A helical surface crowded with glutamates poses a chemical problem: any partner that covers it takes water away from charged groups, and must make up for that loss. Such a site was the target here, on a DUF465 domain-containing protein from Alphaproteobacteria, and the binder was an antibody Fv. All structures and outcomes came from computation, and none was measured.

Target sequence: MDPQMIKRHLAQAEQHVAEGEKHLIRQRELIAKLERDGHDTKEATAFLEQLEEMQGMHVADRDRLKNELRNADRT

Starting design: VH: QVQLVQSGAEVKKPGASVKVSCKAFGYTFTSYFIHWVRQAPGQGLEWVGWINPLYDRTNYAQKFQGRVTMTRDTSISTAYMELSRLRSDDTAVYYCARKDSRNRALDIWGQGTMVTVSS VL: DIQMTQSPSSVSASVGDRVTIACRASESIGSYLNWYQQRPGKAPQLLIYAASNLQSGVPSRFSGSGSGTDFTLTINSLQPEDFATYYCQQGHSGPYTFGGGTKLEIK

Modelled complex:
Amino acid sequence: MDPQMIKRHLAQAEQHVAEGEKHLIRQRELIAKLERDGHDTKEATAFLEQLEEMQGMHVADRDRLKNELRNADRT
Amino acid sequence: QVQLVQSGAEVKKPGASVKVSCKAFGYTFTSYFIHWVRQAPGQGLEWVGWINPLYDRTNYAQKFQGRVTMTRDTSISTAYMELSRLRSDDTAVYYCARKDSRNRALDIWGQGTMVTVSS
Amino acid sequence: DIQMTQSPSSVSASVGDRVTIACRASESIGSYLNWYQQRPGKAPQLLIYAASNLQSGVPSRFSGSGSGTDFTLTINSLQPEDFATYYCQQGHSGPYTFGGGTKLEIK
């Protein structure tokens, strides 16, 4: 894959990481509100775990593309 | 291939601590939660907790809260479980396992680490 | 905590038999029920996830069914390698509790 295509895919991956961080922040705020109000947090906590697992995949994709860009620049 | 390799068996006295390691191979360590599960001799499986290696975030079963600490070192793809103030009823095989978020199941297990607590 | 009740605790059966193992959750877990097989002296291995999906490499004689609170693992035409202990586990929400296990013994 040429360096310009790698850069475009990396920009997309970085956007997915940033969006995932926003989702995590919002979900943590929701859980904190539910706790303050004395409501059950079980479902919201389970969803937070899913969001964190998805974020792990986004970060791995970004890091893979960063490594591919470095390797393409060496040749 | 994808595998989890755990540290060797430990013999401890009551009141001591133990730290078990779990090294990941063949996959991106930070993309999957690591769960810890124990099994006393002749008994069933008991969930201890999980660590998210990406954020160093943990969740523990209430029974272990205050005695267990789960950590990781991402530079060597290794998770750790430390259990303190050991009692004889902590004698068990301790497993680490990877959770696959898509199927919500523990799809890869370490070989287990026997921890024996005896006077 | 979601309690997982597994029955029977043990069963004796012969090669070629059909065996059914039940698992009940104390509250609805949707379809997020996993089954594991543990052979003597070995780590557990995933058999079935999300109530009815076979893990890669698991023989088709294994099947799972159920949703909500009541779940079943069925083994058709038992083979010698199937004599092991089977555990259910809920994957819905933490703590991710296991059933008490069912030991399948040769008759």

Binder residues carry the prefix H: (heavy chain) or L: (light chain), and target residues have no prefix. Numbering runs sequentially along each chain and follows no antibody scheme. In the starting model, the binder's loops converged on Glu49, Glu52 and Glu53, with outlying contacts reaching Glu21, Leu24, Lys42 and Val59.

The first step combined H:Phe33 to Trp with L:Tyr96 to Lys, and it ranked lower than the starting design. H:Phe33, in CDR-H1, had rested against Glu49, Glu52 and Glu53, while L:Tyr96, in CDR-L3, lay against Glu49 and hydrogen-bonded to it. The variant could not be placed reliably, so its contacts were unknown. The larger indole may have crowded the site, or lysine, despite its complementary charge, may have been a poor replacement for a ring.

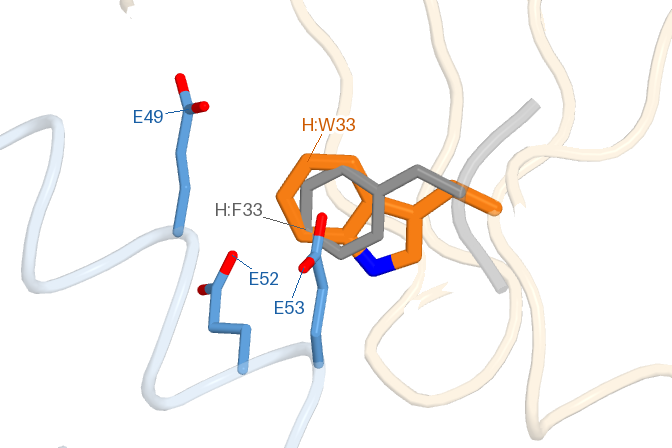
H:Phe33 to Trp, with the old side chain in gray, the new one in orange, and target residues Glu49, Glu52 and Glu53 in blue. Only one of the repeated predictions is pictured each time, with dashes for its possible hydrogen bonds; only those that persist from model to model count as bonds in the text.

H:Ser31 to Arg, together with H:Tyr55 to Gln, underperformed the starting design by a wide margin in silico. The CDR-H1 serine had hydrogen-bonded to the backbone of Gly56. The CDR-H2 tyrosine had covered Glu21, Leu24, Glu52 and Gln55 and formed a hydrogen bond with Glu21. No dependable arrangement emerged for the variant. Arginine may have been too long for a position so near the helix backbone, and glutamine lacked the ring's broad packing surface.

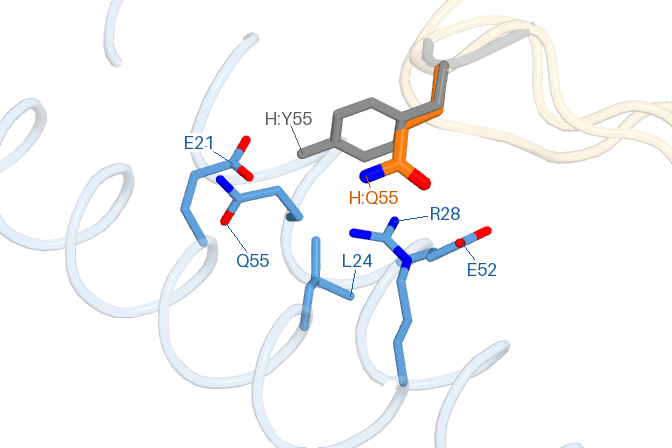
H:Tyr55 to Gln, overlaid on the earlier pose beside Glu21, Leu24, Arg28, Glu52 and Gln55.

The next step paired H:Phe33 to Trp with L:Tyr96 to Glu and ranked far lower than the start. Its geometry was too uncertain to show what became of the original aromatic contacts. Because the first step shared the same tryptophan, the larger drop pointed to glutamate being less suitable than lysine at L:96, plausibly through repulsion from Glu49.

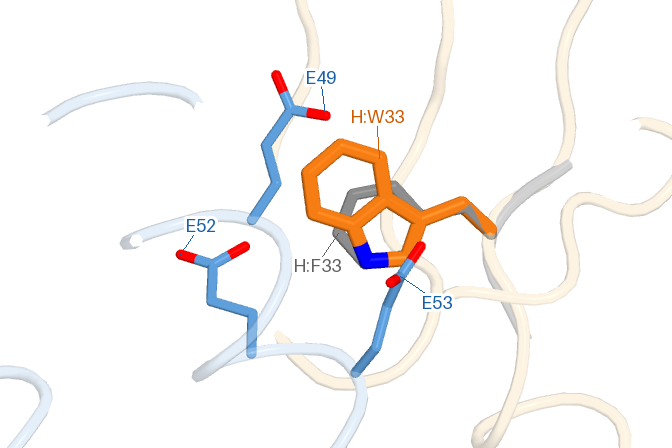
H:Phe33 to Trp, superimposed on the earlier pose with Glu49, Glu52 and Glu53.

H:Arg104 to Ser, in CDR-H3, left the ranking essentially unchanged. The arginine had only grazed Gln50, and the serine made no persistent contact with the target. This peripheral positive charge apparently contributed little, even near an acidic surface. The starting design was retained.

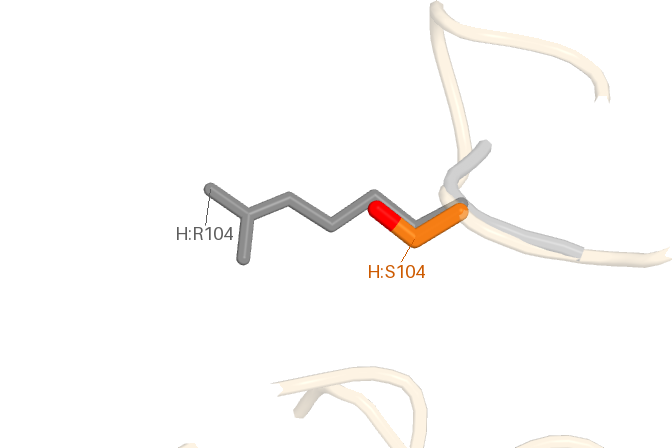
H:Arg104 to Ser, with the old binder overlaid on the new pose and no target residue near enough to draw.

With H:Ser31 to Glu and H:Phe33 to Lys, the design underperformed heavily in silico. The substitutions replaced the serine that bonded to Gly56 and the ring that lay across the central glutamates, and the resulting complex was poorly defined. Lysine could in principle have paired with a carboxylate, but glutamates also have methylene groups that a flat ring can cover. Loss of that packing, or the added negative charge at H:31, may have outweighed any attraction.

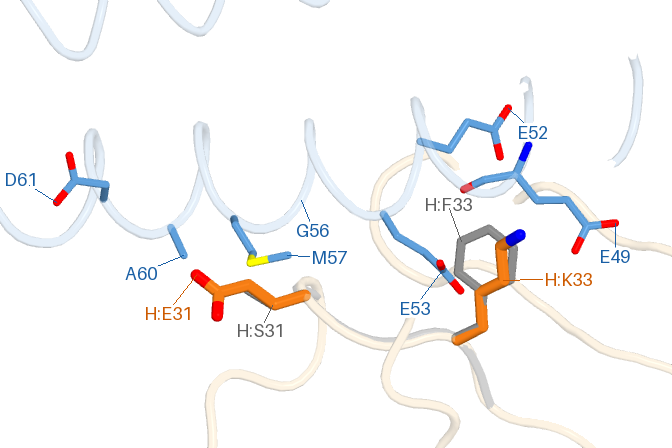
H:Phe33 to Lys and H:Ser31 to Glu, overlaid on the earlier pose near target residues including Glu49, Glu52, Glu53 and Gly56.

H:Phe33 to Leu with H:Tyr55 to Trp ranked far below the starting design. No trustworthy contacts could be assigned to either new residue. Leucine offered less flat surface to the glutamates, and tryptophan was bulkier than tyrosine and lacked its hydroxyl. Keeping both positions broadly hydrophobic thus seemed insufficient, although either substitution could have caused the drop.

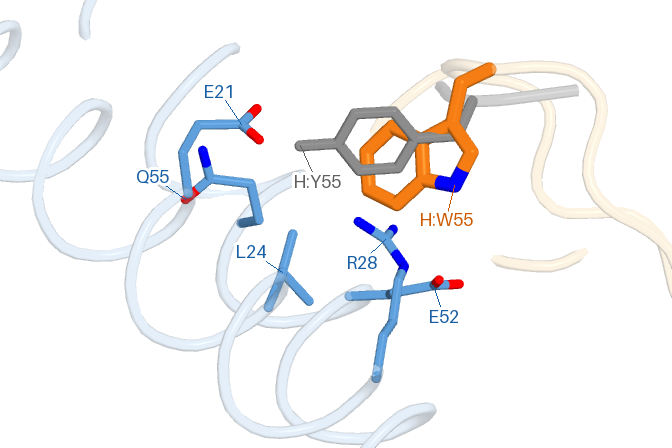
H:Tyr55 to Trp, placed on the earlier pose among Glu21, Leu24, Arg28, Glu52 and Gln55.

H:Ser101 to Lys, made alongside L:Gly94 to Ser, outperformed the starting design in silico. In CDR-H3, the serine had touched Glu53, and the longer lysine reached Met54 as well. In CDR-L3, the glycine had scarcely met Glu49, whereas the new serine hydrogen-bonded to it. Elsewhere, H:Ser31 settled against Gly56, and H:Arg57 gained contact with Leu48 and no longer sat close to the like-charged Arg28. The lysine formed no salt bridge, so added packing, the new hydrogen bond or reduced repulsion were likelier explanations. Both substitutions were carried into the best design so far.

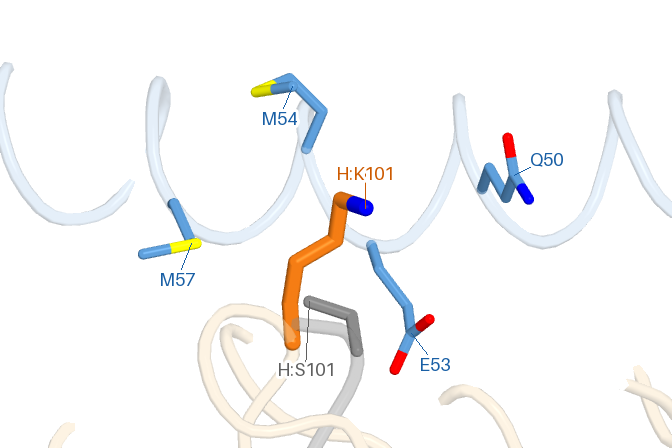
H:Ser101 to Lys, shown with Gln50, Glu53, Met54 and Met57.

On this background, H:Ser31 to Arg and H:Tyr55 to Met ranked far lower. The serine had nestled against Gly56 and bonded to its backbone, while the tyrosine bonded to Glu21 and covered Leu24, Glu52 and Gln55. The variant's placement was unreliable. Flexible methionine may have been a poor stand-in for the ring, but the arginine, shared with the second step, could equally have accounted for both results.

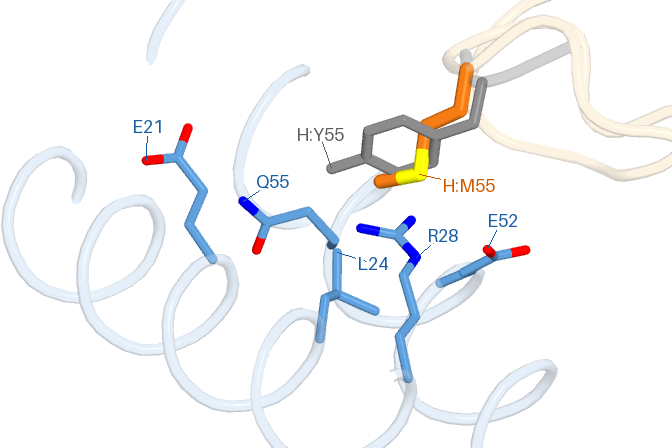
H:Tyr55 to Met, shown with Glu21, Leu24, Arg28, Glu52 and Gln55.

The single substitution H:Lys99 to Tyr, in CDR-H3, greatly underperformed the best design so far in silico. The lysine had formed salt bridges with Glu49 and Glu53 and also lay against the latter. With tyrosine, the model found no convincing way to seat the binder. This suggested that a positive charge between these carboxylates mattered, although the ring's bulk may also have interfered.

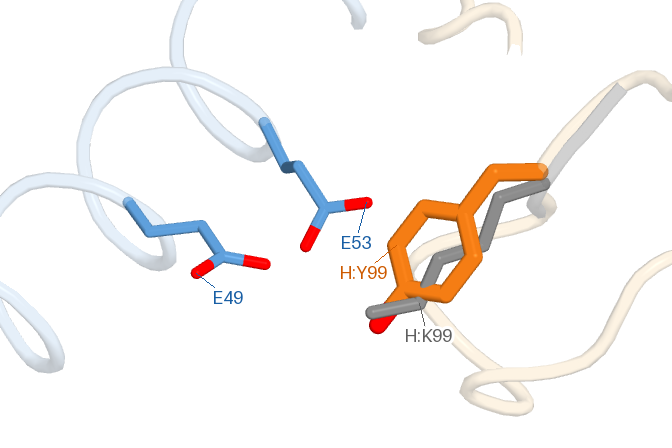
H:Lys99 to Tyr, overlaid on the earlier pose next to Glu49 and Glu53.

Combining H:Lys101 to Ala with L:Ser93 to Met ranked higher than the best design so far. Alanine kept the contact with Glu53 and gave up Met54. In CDR-L3, L:Ser93 had by then no consistent target contact, whereas methionine lay against Lys42, plausibly along the hydrocarbon part of its side chain. The separate contributions were unresolved, but a long, charged residue at H:101 appeared dispensable. Both substitutions were kept, along with the earlier L:Ser94.

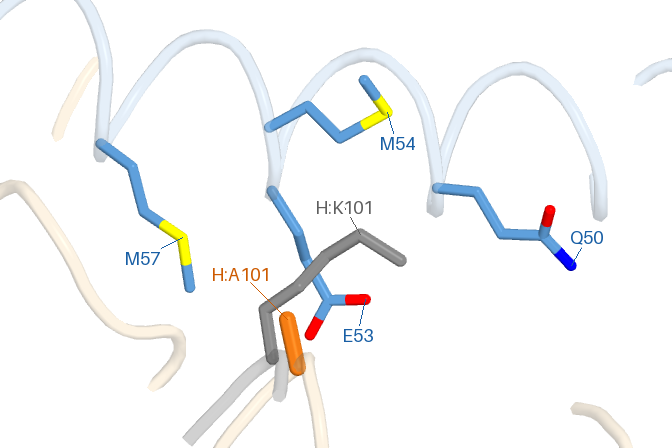
H:Lys101 to Ala, shown with Gln50, Glu53, Met54 and Met57.

A step comprising H:Trp50 to Lys and H:Lys99 to His ranked much lower. At H:50, in CDR-H2, packing against Glu49 gave way to a salt bridge with it. At H:99, the salt bridges to Glu49 and Glu53 were reduced to a hydrogen bond with Glu53, and L:Tyr96 also lost its packing against Glu49. Histidine is shorter than lysine and mostly neutral, so the positive charge had in effect moved. Its new position apparently did not compensate for the lost pairing and aromatic cover.

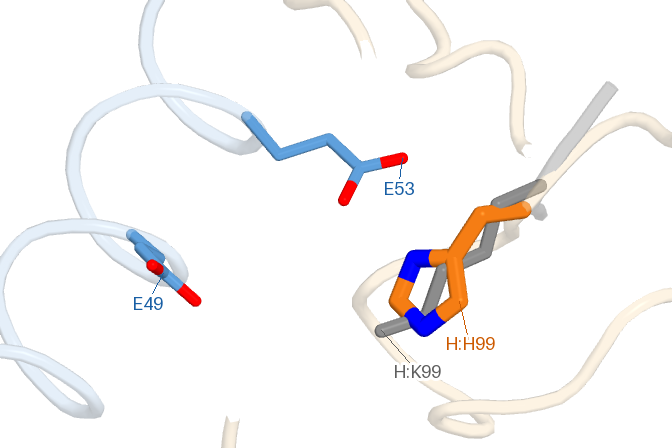
H:Lys99 to His, beside Glu49 and Glu53.

H:Asn52 to Thr with H:Lys99 to Gly fell far short of the best design so far in silico. The CDR-H2 asparagine had hydrogen-bonded to Glu52, and the lysine had bridged Glu49 and Glu53. Neither replacement held a contact, and the binder sat differently on the target. The shorter residues probably could not reach the carboxylates that had helped to orient it.

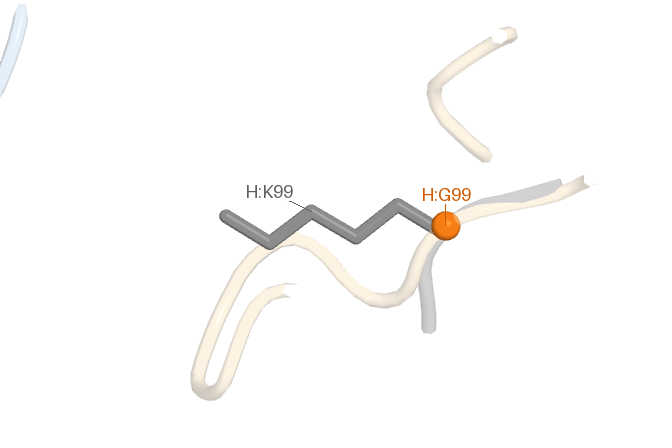
H:Lys99 to Gly, with the old binder superimposed on the new pose and no target residue within drawing range.

When H:Ser31 to Trp was combined with H:Asn52 to Arg, the design ranked far lower. Compact hydrogen-bonding partners for the Gly56 backbone and for Glu52 were both replaced by large side chains, and the new contacts could not be established. Crowding was a plausible cause, even though arginine's charge complemented Glu52.

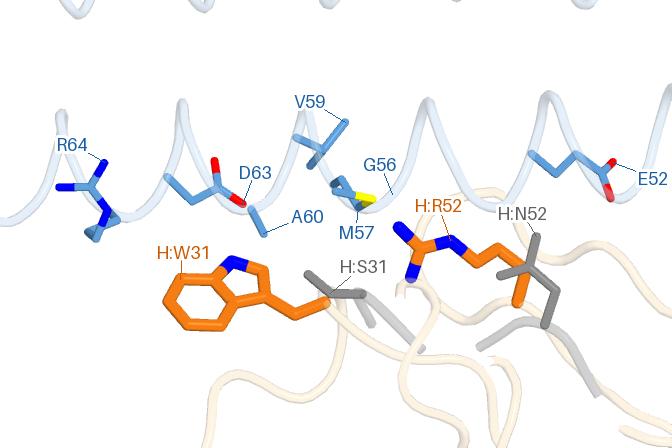
H:Ser31 to Trp and H:Asn52 to Arg, near target residues including Glu52, Gly56, Met57, Val59 and Ala60.

H:Tyr55 to Asp and H:Arg57 to Ser, both in CDR-H2, underperformed severely in silico. They removed the ring that had spanned Leu24, Glu52 and Gln55, its hydrogen bond to Glu21, and the arginine's packing and salt bridge with Glu52. The variant had no well-defined position, but a loop made smaller and more negative would be expected to suit these glutamates poorly.

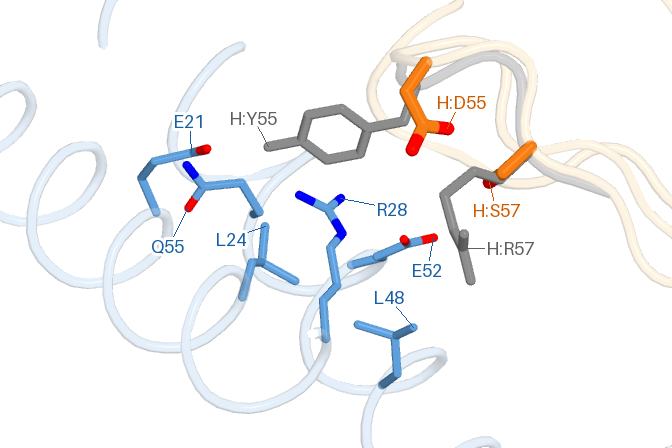
H:Tyr55 to Asp and H:Arg57 to Ser, overlaid on the earlier pose with Glu21, Leu24, Arg28, Leu48, Glu52 and Gln55.

H:Tyr32 to Leu, in CDR-H1, outperformed the best design so far in silico. Neither residue touched the target consistently, so direct contacts did not explain the result. Elsewhere, H:Ala101 came to rest against Met57, and H:Ser31 lost its hydrogen bond to Gly56. The leucine may have acted indirectly, by letting neighbouring loops settle differently. It was carried forward.

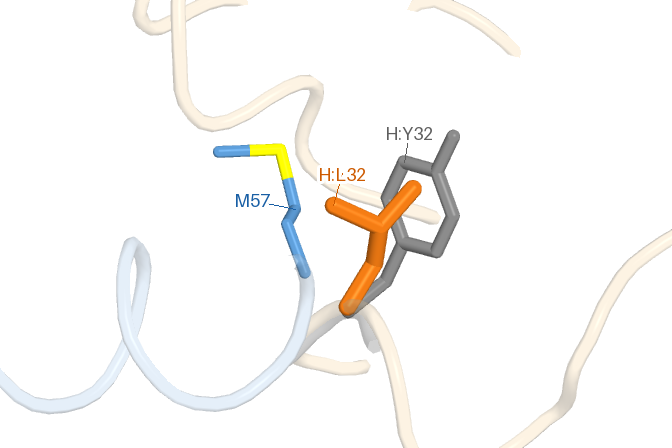
H:Tyr32 to Leu, shown with Met57.

H:Arg57 to His ranked lower than the leucine-containing design. Arginine's salt bridge and packing with Glu52 became a hydrogen bond, while H:Arg104 gained packing and a hydrogen bond with Gln50. These peripheral gains apparently did not offset the loss of a charged partner for Glu52, and the arginine was retained.

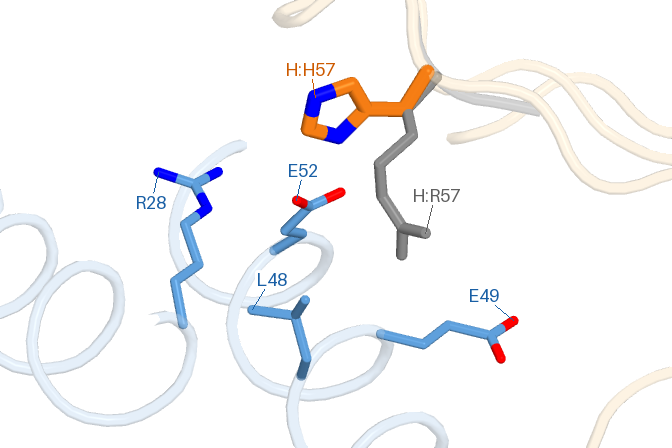
H:Arg57 to His, shown with Arg28, Leu48, Glu49 and Glu52.

The best design overall differed from the start by H:Tyr32 to Leu, H:Ser101 to Ala, L:Ser93 to Met and L:Gly94 to Ser. It ranked far higher than the starting design, and its interface was predicted with confidence.

Final design: VH: QVQLVQSGAEVKKPGASVKVSCKAFGYTFTSLFIHWVRQAPGQGLEWVGWINPLYDRTNYAQKFQGRVTMTRDTSISTAYMELSRLRSDDTAVYYCARKDARNRALDIWGQGTMVTVSS VL: DIQMTQSPSSVSASVGDRVTIACRASESIGSYLNWYQQRPGKAPQLLIYAASNLQSGVPSRFSGSGSGTDFTLTINSLQPEDFATYYCQQGHMSPYTFGGGTKLEIK

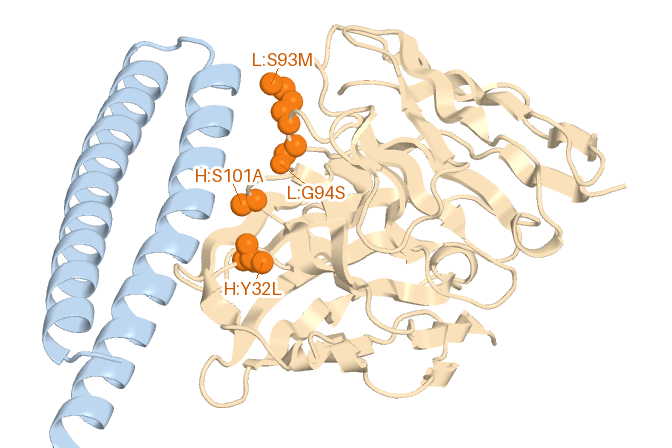
The whole final complex, with the target in pale blue, the binder in pale orange and the side chains that differ from the start as orange spheres.

Taken together, the predictions favored a binder that met Glu49, Glu52 and Glu53 with well-placed positive charges, surrounded by aromatic rings and neutral hydrogen-bond donors. Single substitutions supported long cationic side chains at H:99, bridging Glu49 and Glu53, and at H:57, pairing with Glu52. H:Phe33, H:Trp50, H:Tyr55 and L:Tyr96 supplied the aromatic cover, and H:Asn52 and L:Ser94 supplied compact donors, although these positions were only changed in pairs. Around that centre, the preferred model used largely nonpolar packing: L:Met93 against Lys42, H:Ala101 against Glu53 and Met57, and H:Leu54 against Gln55 and Val59.

The predictions disfavored removing or relocating the central positive charges, and they disfavored the combinations that exchanged interface rings, added acidic residues, or enlarged H:Ser31 or H:Asn52. Positive charge alone was no guide, since H:Arg104 and H:Lys101 both appeared dispensable. The gains in predicted binding came from positions that had made little or no contact, with the charged and aromatic core left in place.